User: The target is arsenate reductase from Paraburkholderia: MITIYHNPRCSKSRAACELITTTYNSTNEATEIVEYLKHPLTVEQLKQLNAQLGCTVHEMIRDTEAEYKELQLSDLALTDTQLYEALANHPILLQRPIVVRNGRAVIGRPPENVAALFA

The starting binder is a nanobody: QVQLVESGGGLVQPGGSLRLSCAASGFDEDYFLMGWYRQAPGKQRELVARFFDDDLTKYADSVKGRFTISGDNAKNTVYLQMNSLKPEDTAVYYCNAREFTGGVTLTAYDYWGQGTQVTVSS

Predicted complex (target, then binder):
């Protein structure tokens, strides 16, 4: 099962979908798109996703969104739990695309990073 | 409803240039993956170029270095600059808009324009 956390307004997110369908998923493994803006992830789901990514919580957060400044998410005193709560309550903050396969995840920036899941 | 309007086709001599444009209308958001396909007589429709915002733009091998795809996100428009045209480039050129929707299985929806004829004659 391949899972794609997708924003259809994001060109890199669309590119990841295209690369999977045309290039990487040659065996036609079942693939699911999650439009996370319509179906926000819970704190528990975000923690699991972070474990699969193997990155900092900050690396999952888009620092270019207005909500990043409004919530003062650059504050070094914030805990990981507070960051996950911000992501759960403000799903636009989630970095995209994120692709999950076989318990591993990558951020598709650039979209070719997705190839690592098929190596 | 999504509508695609191609323009810029025509008759040109070998070595000449044309610029195709495709505007998408009938939707509120700029979330389509845009591209150009072509179909020569007796052949299957083939991808010519797929537009991505970054270095990820893809070209068919037969057009690399001669054709350039570009976009205007503010107008939801994609362009195909065709230089050094050859008789083998003669085809109907189709604008494509592709979207991917959520669900149990990854689903691509393709929207097509009516096509514009490009003829390269010696």

Where is the site?

Advisor: It spans the target's Pro8–Arg9 loop, helical residues from Ser11 to Thr22, strand residues including Thr31 and Ile33, and Pro111 and Glu112. The starting nanobody has no reliable pose. All structures here are computed, so every binding effect is a prediction rather than a measurement. Numbering is sequential along each chain, not by an antibody scheme.

User: If the binder carried p.Lys58Ile and p.Phe100Arg, would binding get stronger?

Advisor: No, it is predicted to weaken. CDR2 loses a positive charge and CDR3 trades a ring for one, but neither pose is dependable enough to explain the result.

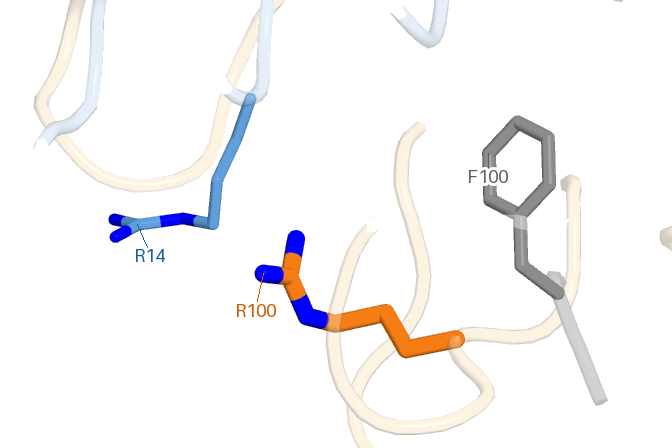
Binder mutation p.Phe100Arg near target Arg14, with the old binder overlaid on the new pose (old side chain gray, new orange, target blue). Dashes in these pictures mark polar contacts in a single prediction; a bond that most other predictions lack is treated as absent in the text.

User: Is it true that p.Tyr31Val and p.Leu56Lys would leave binding unaffected?

Advisor: No, predicted binding drops. CDR1 loses an aromatic ring and CDR2 gains a charge, with no settled pose to interpret.

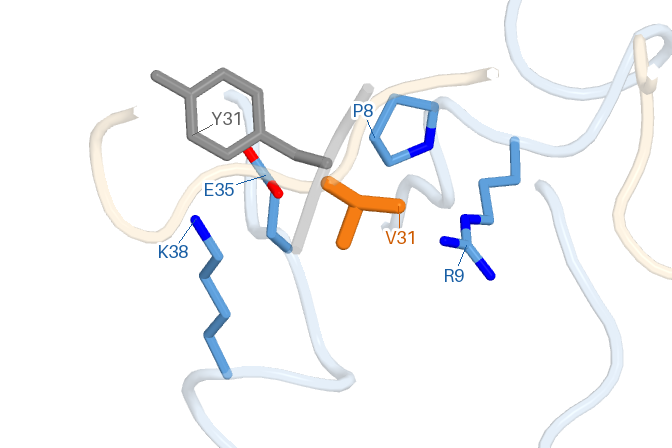
Overlay of p.Tyr31Val near target Pro8, Arg9, Glu35 and Lys38.

User: Which direction does affinity move with p.Arg50Phe and p.Leu106Ser?

Advisor: Downward, in the prediction. A CDR2 charge becomes a ring and a CDR3 leucine becomes small and polar. Their contacts are uncertain.

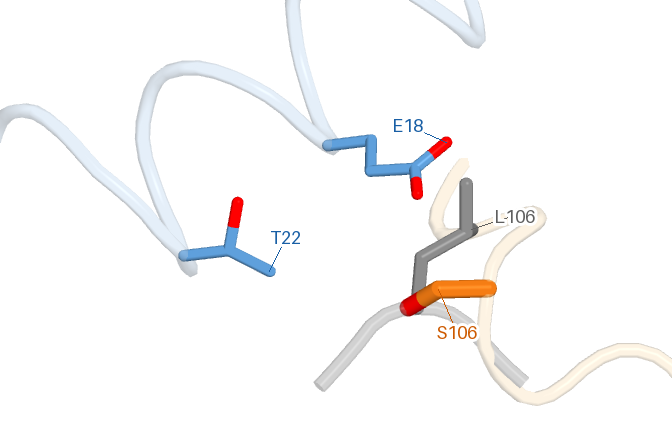
Overlay of p.Leu106Ser near target Glu18 and Thr22.

User: Do p.Phe52Arg and p.Val104Arg make the binder stickier?

Advisor: No, it is expected to be less sticky. Hydrophobic residues in CDR2 and CDR3 turn positive, and the pose stays unresolved.

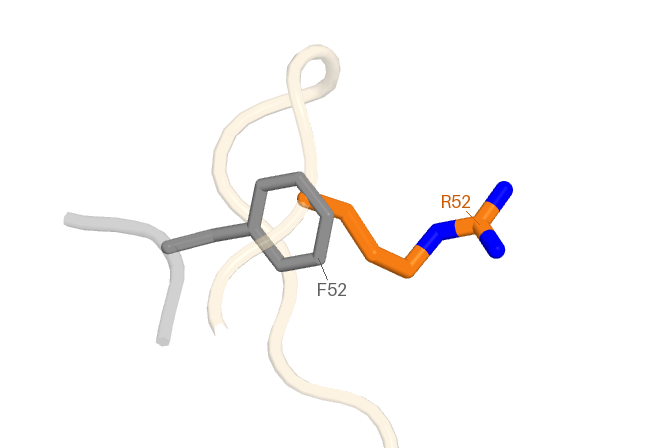
Overlay of the binder at p.Phe52Arg.

User: Would p.Asp53Asn with p.Phe100Ser strengthen binding?

Advisor: No, modeled binding weakens instead. Neutralizing a CDR2 acid and removing a CDR3 ring yields no trustworthy contacts.

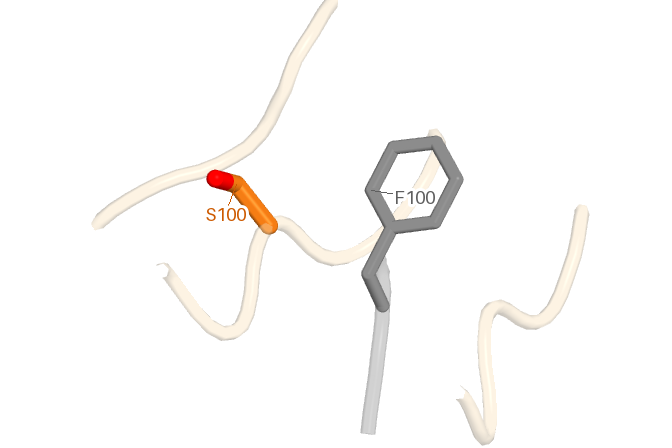
Overlay of the binder at p.Phe100Ser.

User: Would p.Arg50Tyr alone leave binding unaffected?

Advisor: No, predicted binding falls. This single mutation suggests that arginine's charge or reach is useful in CDR2, though no firm pose confirms it.

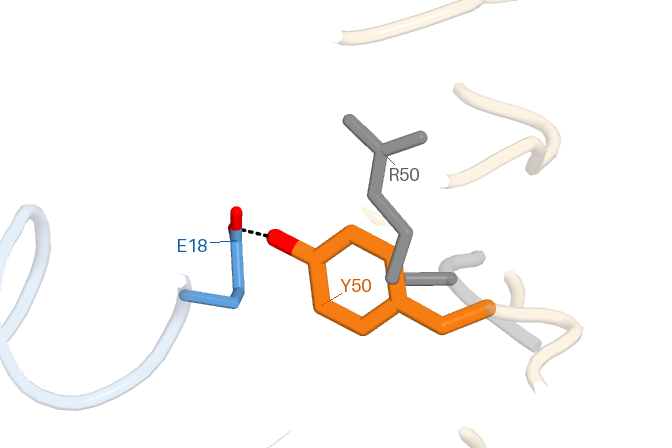
Close-up of p.Arg50Tyr with target Glu18.

User: Which way does affinity go with p.Leu33Asn and p.Phe52Ser?

Advisor: Downward, as computed. CDR1 and CDR2 each exchange hydrophobic surface for a polar group, and the binder's placement remains unclear.

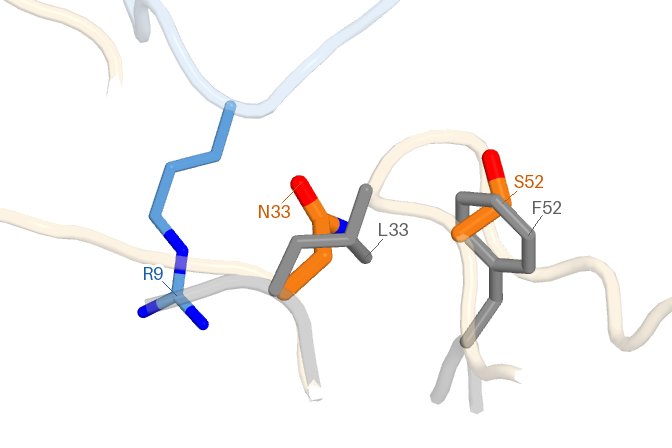
Overlay of p.Leu33Asn and p.Phe52Ser near target Arg9.

User: Is the binder stickier with p.Tyr31Phe and p.Phe100Thr?

Advisor: No, less sticky by prediction. CDR1 loses a hydroxyl and CDR3 a ring, with no reliable contacts to say which matters.

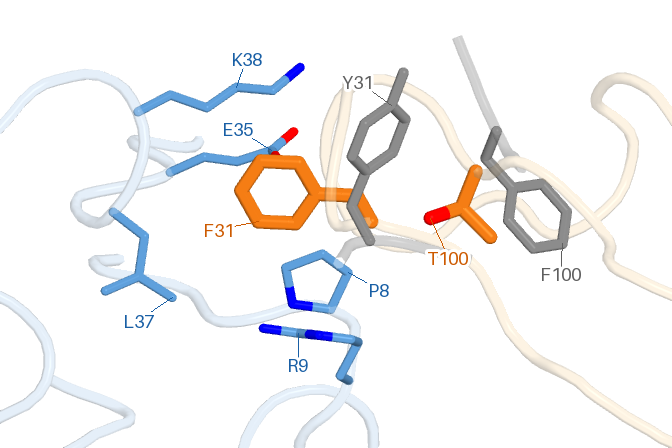
Overlay of p.Tyr31Phe and p.Phe100Thr near target Pro8, Arg9, Glu35, Leu37 and Lys38.

User: If it carried p.Phe100Ser and p.Gly103Ile, would it bind more strongly?

Advisor: No, weaker binding is predicted. CDR3 gives up both a ring and a flexible glycine, still without a clear pose.

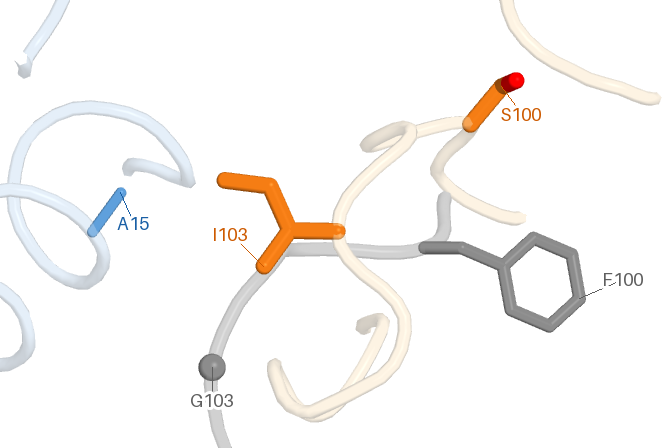
Overlay of p.Phe100Ser and p.Gly103Ile near target Ala15.

User: Is binding unaffected by p.Leu56His?

Advisor: Yes, essentially, in the model. This CDR2 position seems to tolerate a more polar residue, though its contacts are uncertain. The starting sequence remains the working design.

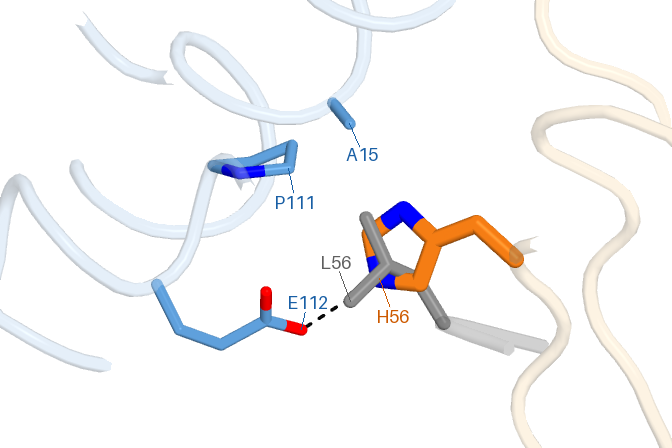
Close-up of p.Leu56His with target Ala15, Pro111 and Glu112.

User: Where does affinity move with p.Asp30Tyr and p.Thr101Ser?

Advisor: Upward, by prediction, and a credible pose appears. Binder Tyr30, in CDR1, makes no consistent target contact, and Ser101, in CDR3, only grazes target Ile33, so their contacts don't explain the gain. Both enter the working design.

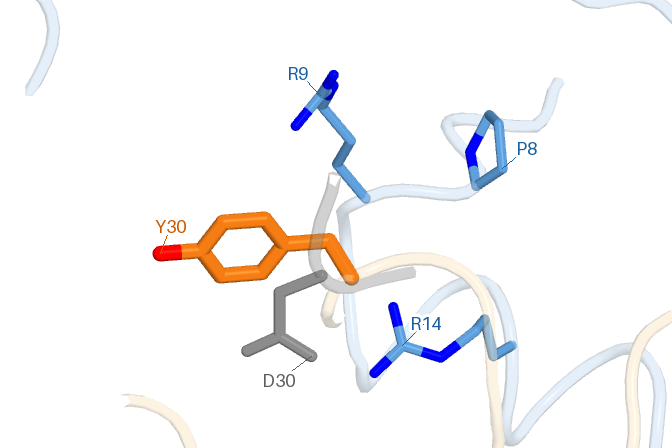
Close-up of p.Asp30Tyr with target Pro8, Arg9 and Arg14.

User: Do p.Tyr30Asp and p.Gly102Tyr make that design stickier?

Advisor: No, it is predicted to be less sticky, and the pose becomes uncertain again. In the working design, Gly102 just brushes target Ile33. A ring could crowd that spot, or the restored acid could be responsible. This round cannot separate them.

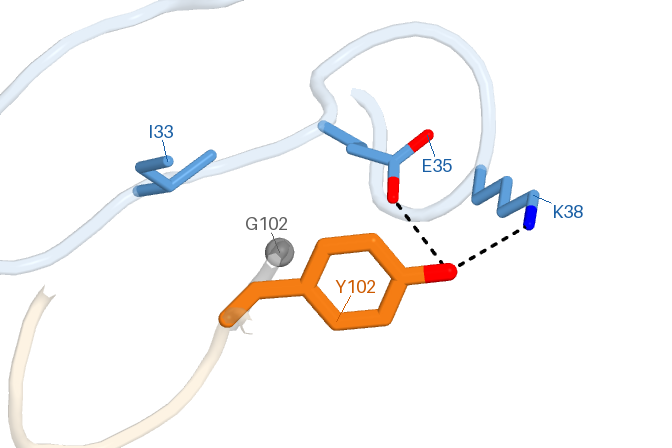
Close-up of p.Gly102Tyr with target Ile33, Glu35 and Lys38.

User: Would binding get stronger with p.Tyr30Thr and p.Leu106Phe?

Advisor: No, predicted binding stays about the same, so neither is kept. Binder position 30 still lacks a stable contact. In CDR3, Leu106 rests against target Cys17, Ile20, Thr31 and Ile33, whereas Phe106 meets Thr21, Thr31 and Ile33. Both form a backbone hydrogen bond with target Thr31, which may explain the tolerance. Binder Phe52 also gains a backbone hydrogen bond to target Arg14.

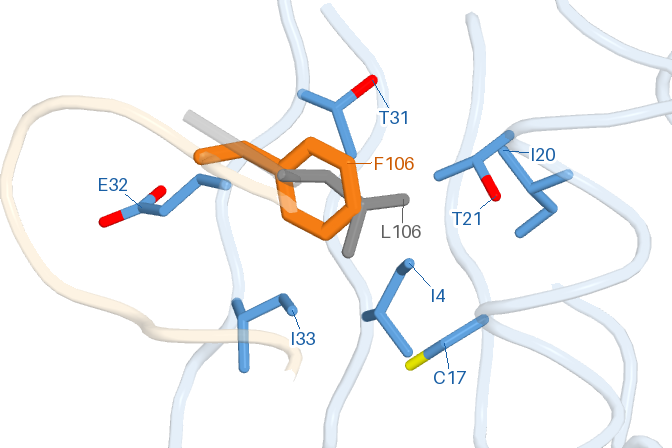
Close-up of p.Leu106Phe with target residues including Cys17, Ile20, Thr21, Thr31 and Ile33.

User: Is it true that p.Ser101Thr would leave binding unchanged?

Advisor: Yes, essentially unchanged in the prediction. Either residue only skims target Ile33, and Ser101 stays. This reversal points to p.Asp30Tyr as the source of the earlier gain. Since threonine also seems tolerated at binder position 30, losing the acid may matter more than adding the ring.

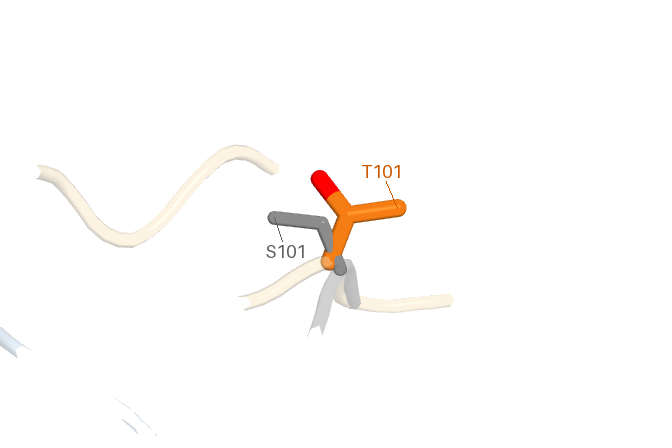
Close-up of the binder at p.Ser101Thr.

User: Which direction does affinity take with p.Tyr31Thr?

Advisor: Sharply upward, as modeled. Binder Tyr31 lies against target Pro8 and Arg9, while the smaller threonine keeps only Pro8. Binder Glu29 gains a salt bridge to target Arg9 and binder Tyr30 settles against target Arg14, although binder Asp53 loses its salt bridge to target Lys12. Less bulk may let CDR1 seat better. Valine is similarly small, but its earlier loss comes alongside p.Leu56Lys and with Asp30 present. Threonine joins the working design.

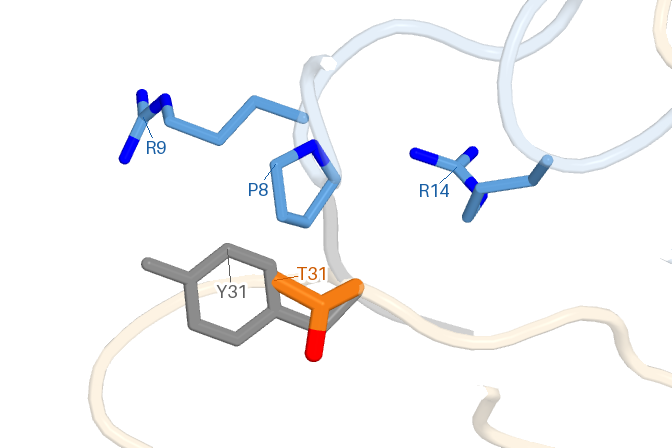
Close-up of p.Tyr31Thr with target Pro8, Arg9 and Arg14.

User: Do p.Leu33Val and p.Phe52Leu make the binder stickier?

Advisor: Yes, far stickier by prediction, and both are kept. Binder Val33 retains leucine's contacts with target Arg14 and Glu18. Binder Leu52 retains phenylalanine's contacts with target Ala15 and Glu18 and adds Leu19. Binder Asp53 regains its salt bridge to target Lys12, while binder Leu106 leaves target Cys17. Smaller side chains that stay hydrophobic may fit the helix better, consistent with the earlier losses when polar or charged residues occupy these positions. Neither mutation can be credited alone.

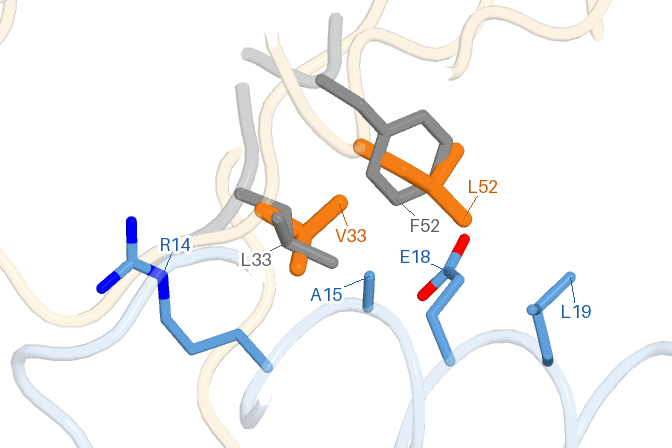
Close-up of p.Phe52Leu and p.Leu33Val with target Arg14, Ala15, Glu18 and Leu19.

User: Which design is best overall?

Advisor: The one carrying p.Asp30Tyr, p.Tyr31Thr, p.Leu33Val, p.Phe52Leu and p.Thr101Ser, which has a confidently modeled interface and far stronger predicted binding than the start: QVQLVESGGGLVQPGGSLRLSCAASGFDEYTFVMGWYRQAPGKQRELVARFLDDDLTKYADSVKGRFTISGDNAKNTVYLQMNSLKPEDTAVYYCNAREFSGGVTLTAYDYWGQGTQVTVSS

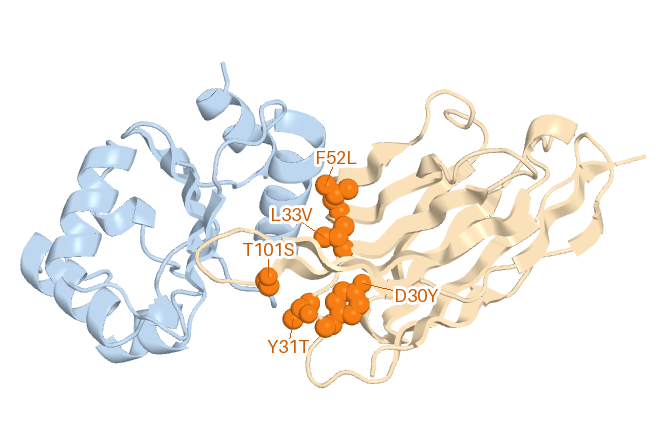
The final complex, with the target pale blue, the binder pale orange and the mutated side chains as orange spheres.

User: What does this target want from a binder?

Advisor: The predictions favor compact hydrophobic residues against the helix, flanked by complementary charges. Binder Val33 and Leu52 together cover target Arg14, Ala15, Glu18 and Leu19. Binder Arg50 and Arg98 form salt bridges with target Glu18, while binder Asp53 pairs with target Lys12 and hydrogen-bonds to Ser11. Binder Leu56 reaches target Leu19, Pro111 and Glu112.

In CDR1, they favor a small threonine at position 31 against target Pro8, with binder Glu29 and Tyr30 lying on target Arg9 and Arg14. In CDR3, aromatic Phe100 covers target Cys17, Glu18 and Thr21, while binder Gly103 and Leu106 hydrogen-bond, backbone to backbone, with target Ile33 and Thr31.

They disfavor aspartate at binder position 30, tyrosine at 31 and aromatic replacements for Arg50. Polar or charged residues at 33, 52 and 100 also look unfavorable, though that evidence comes only from paired mutations without reliable poses.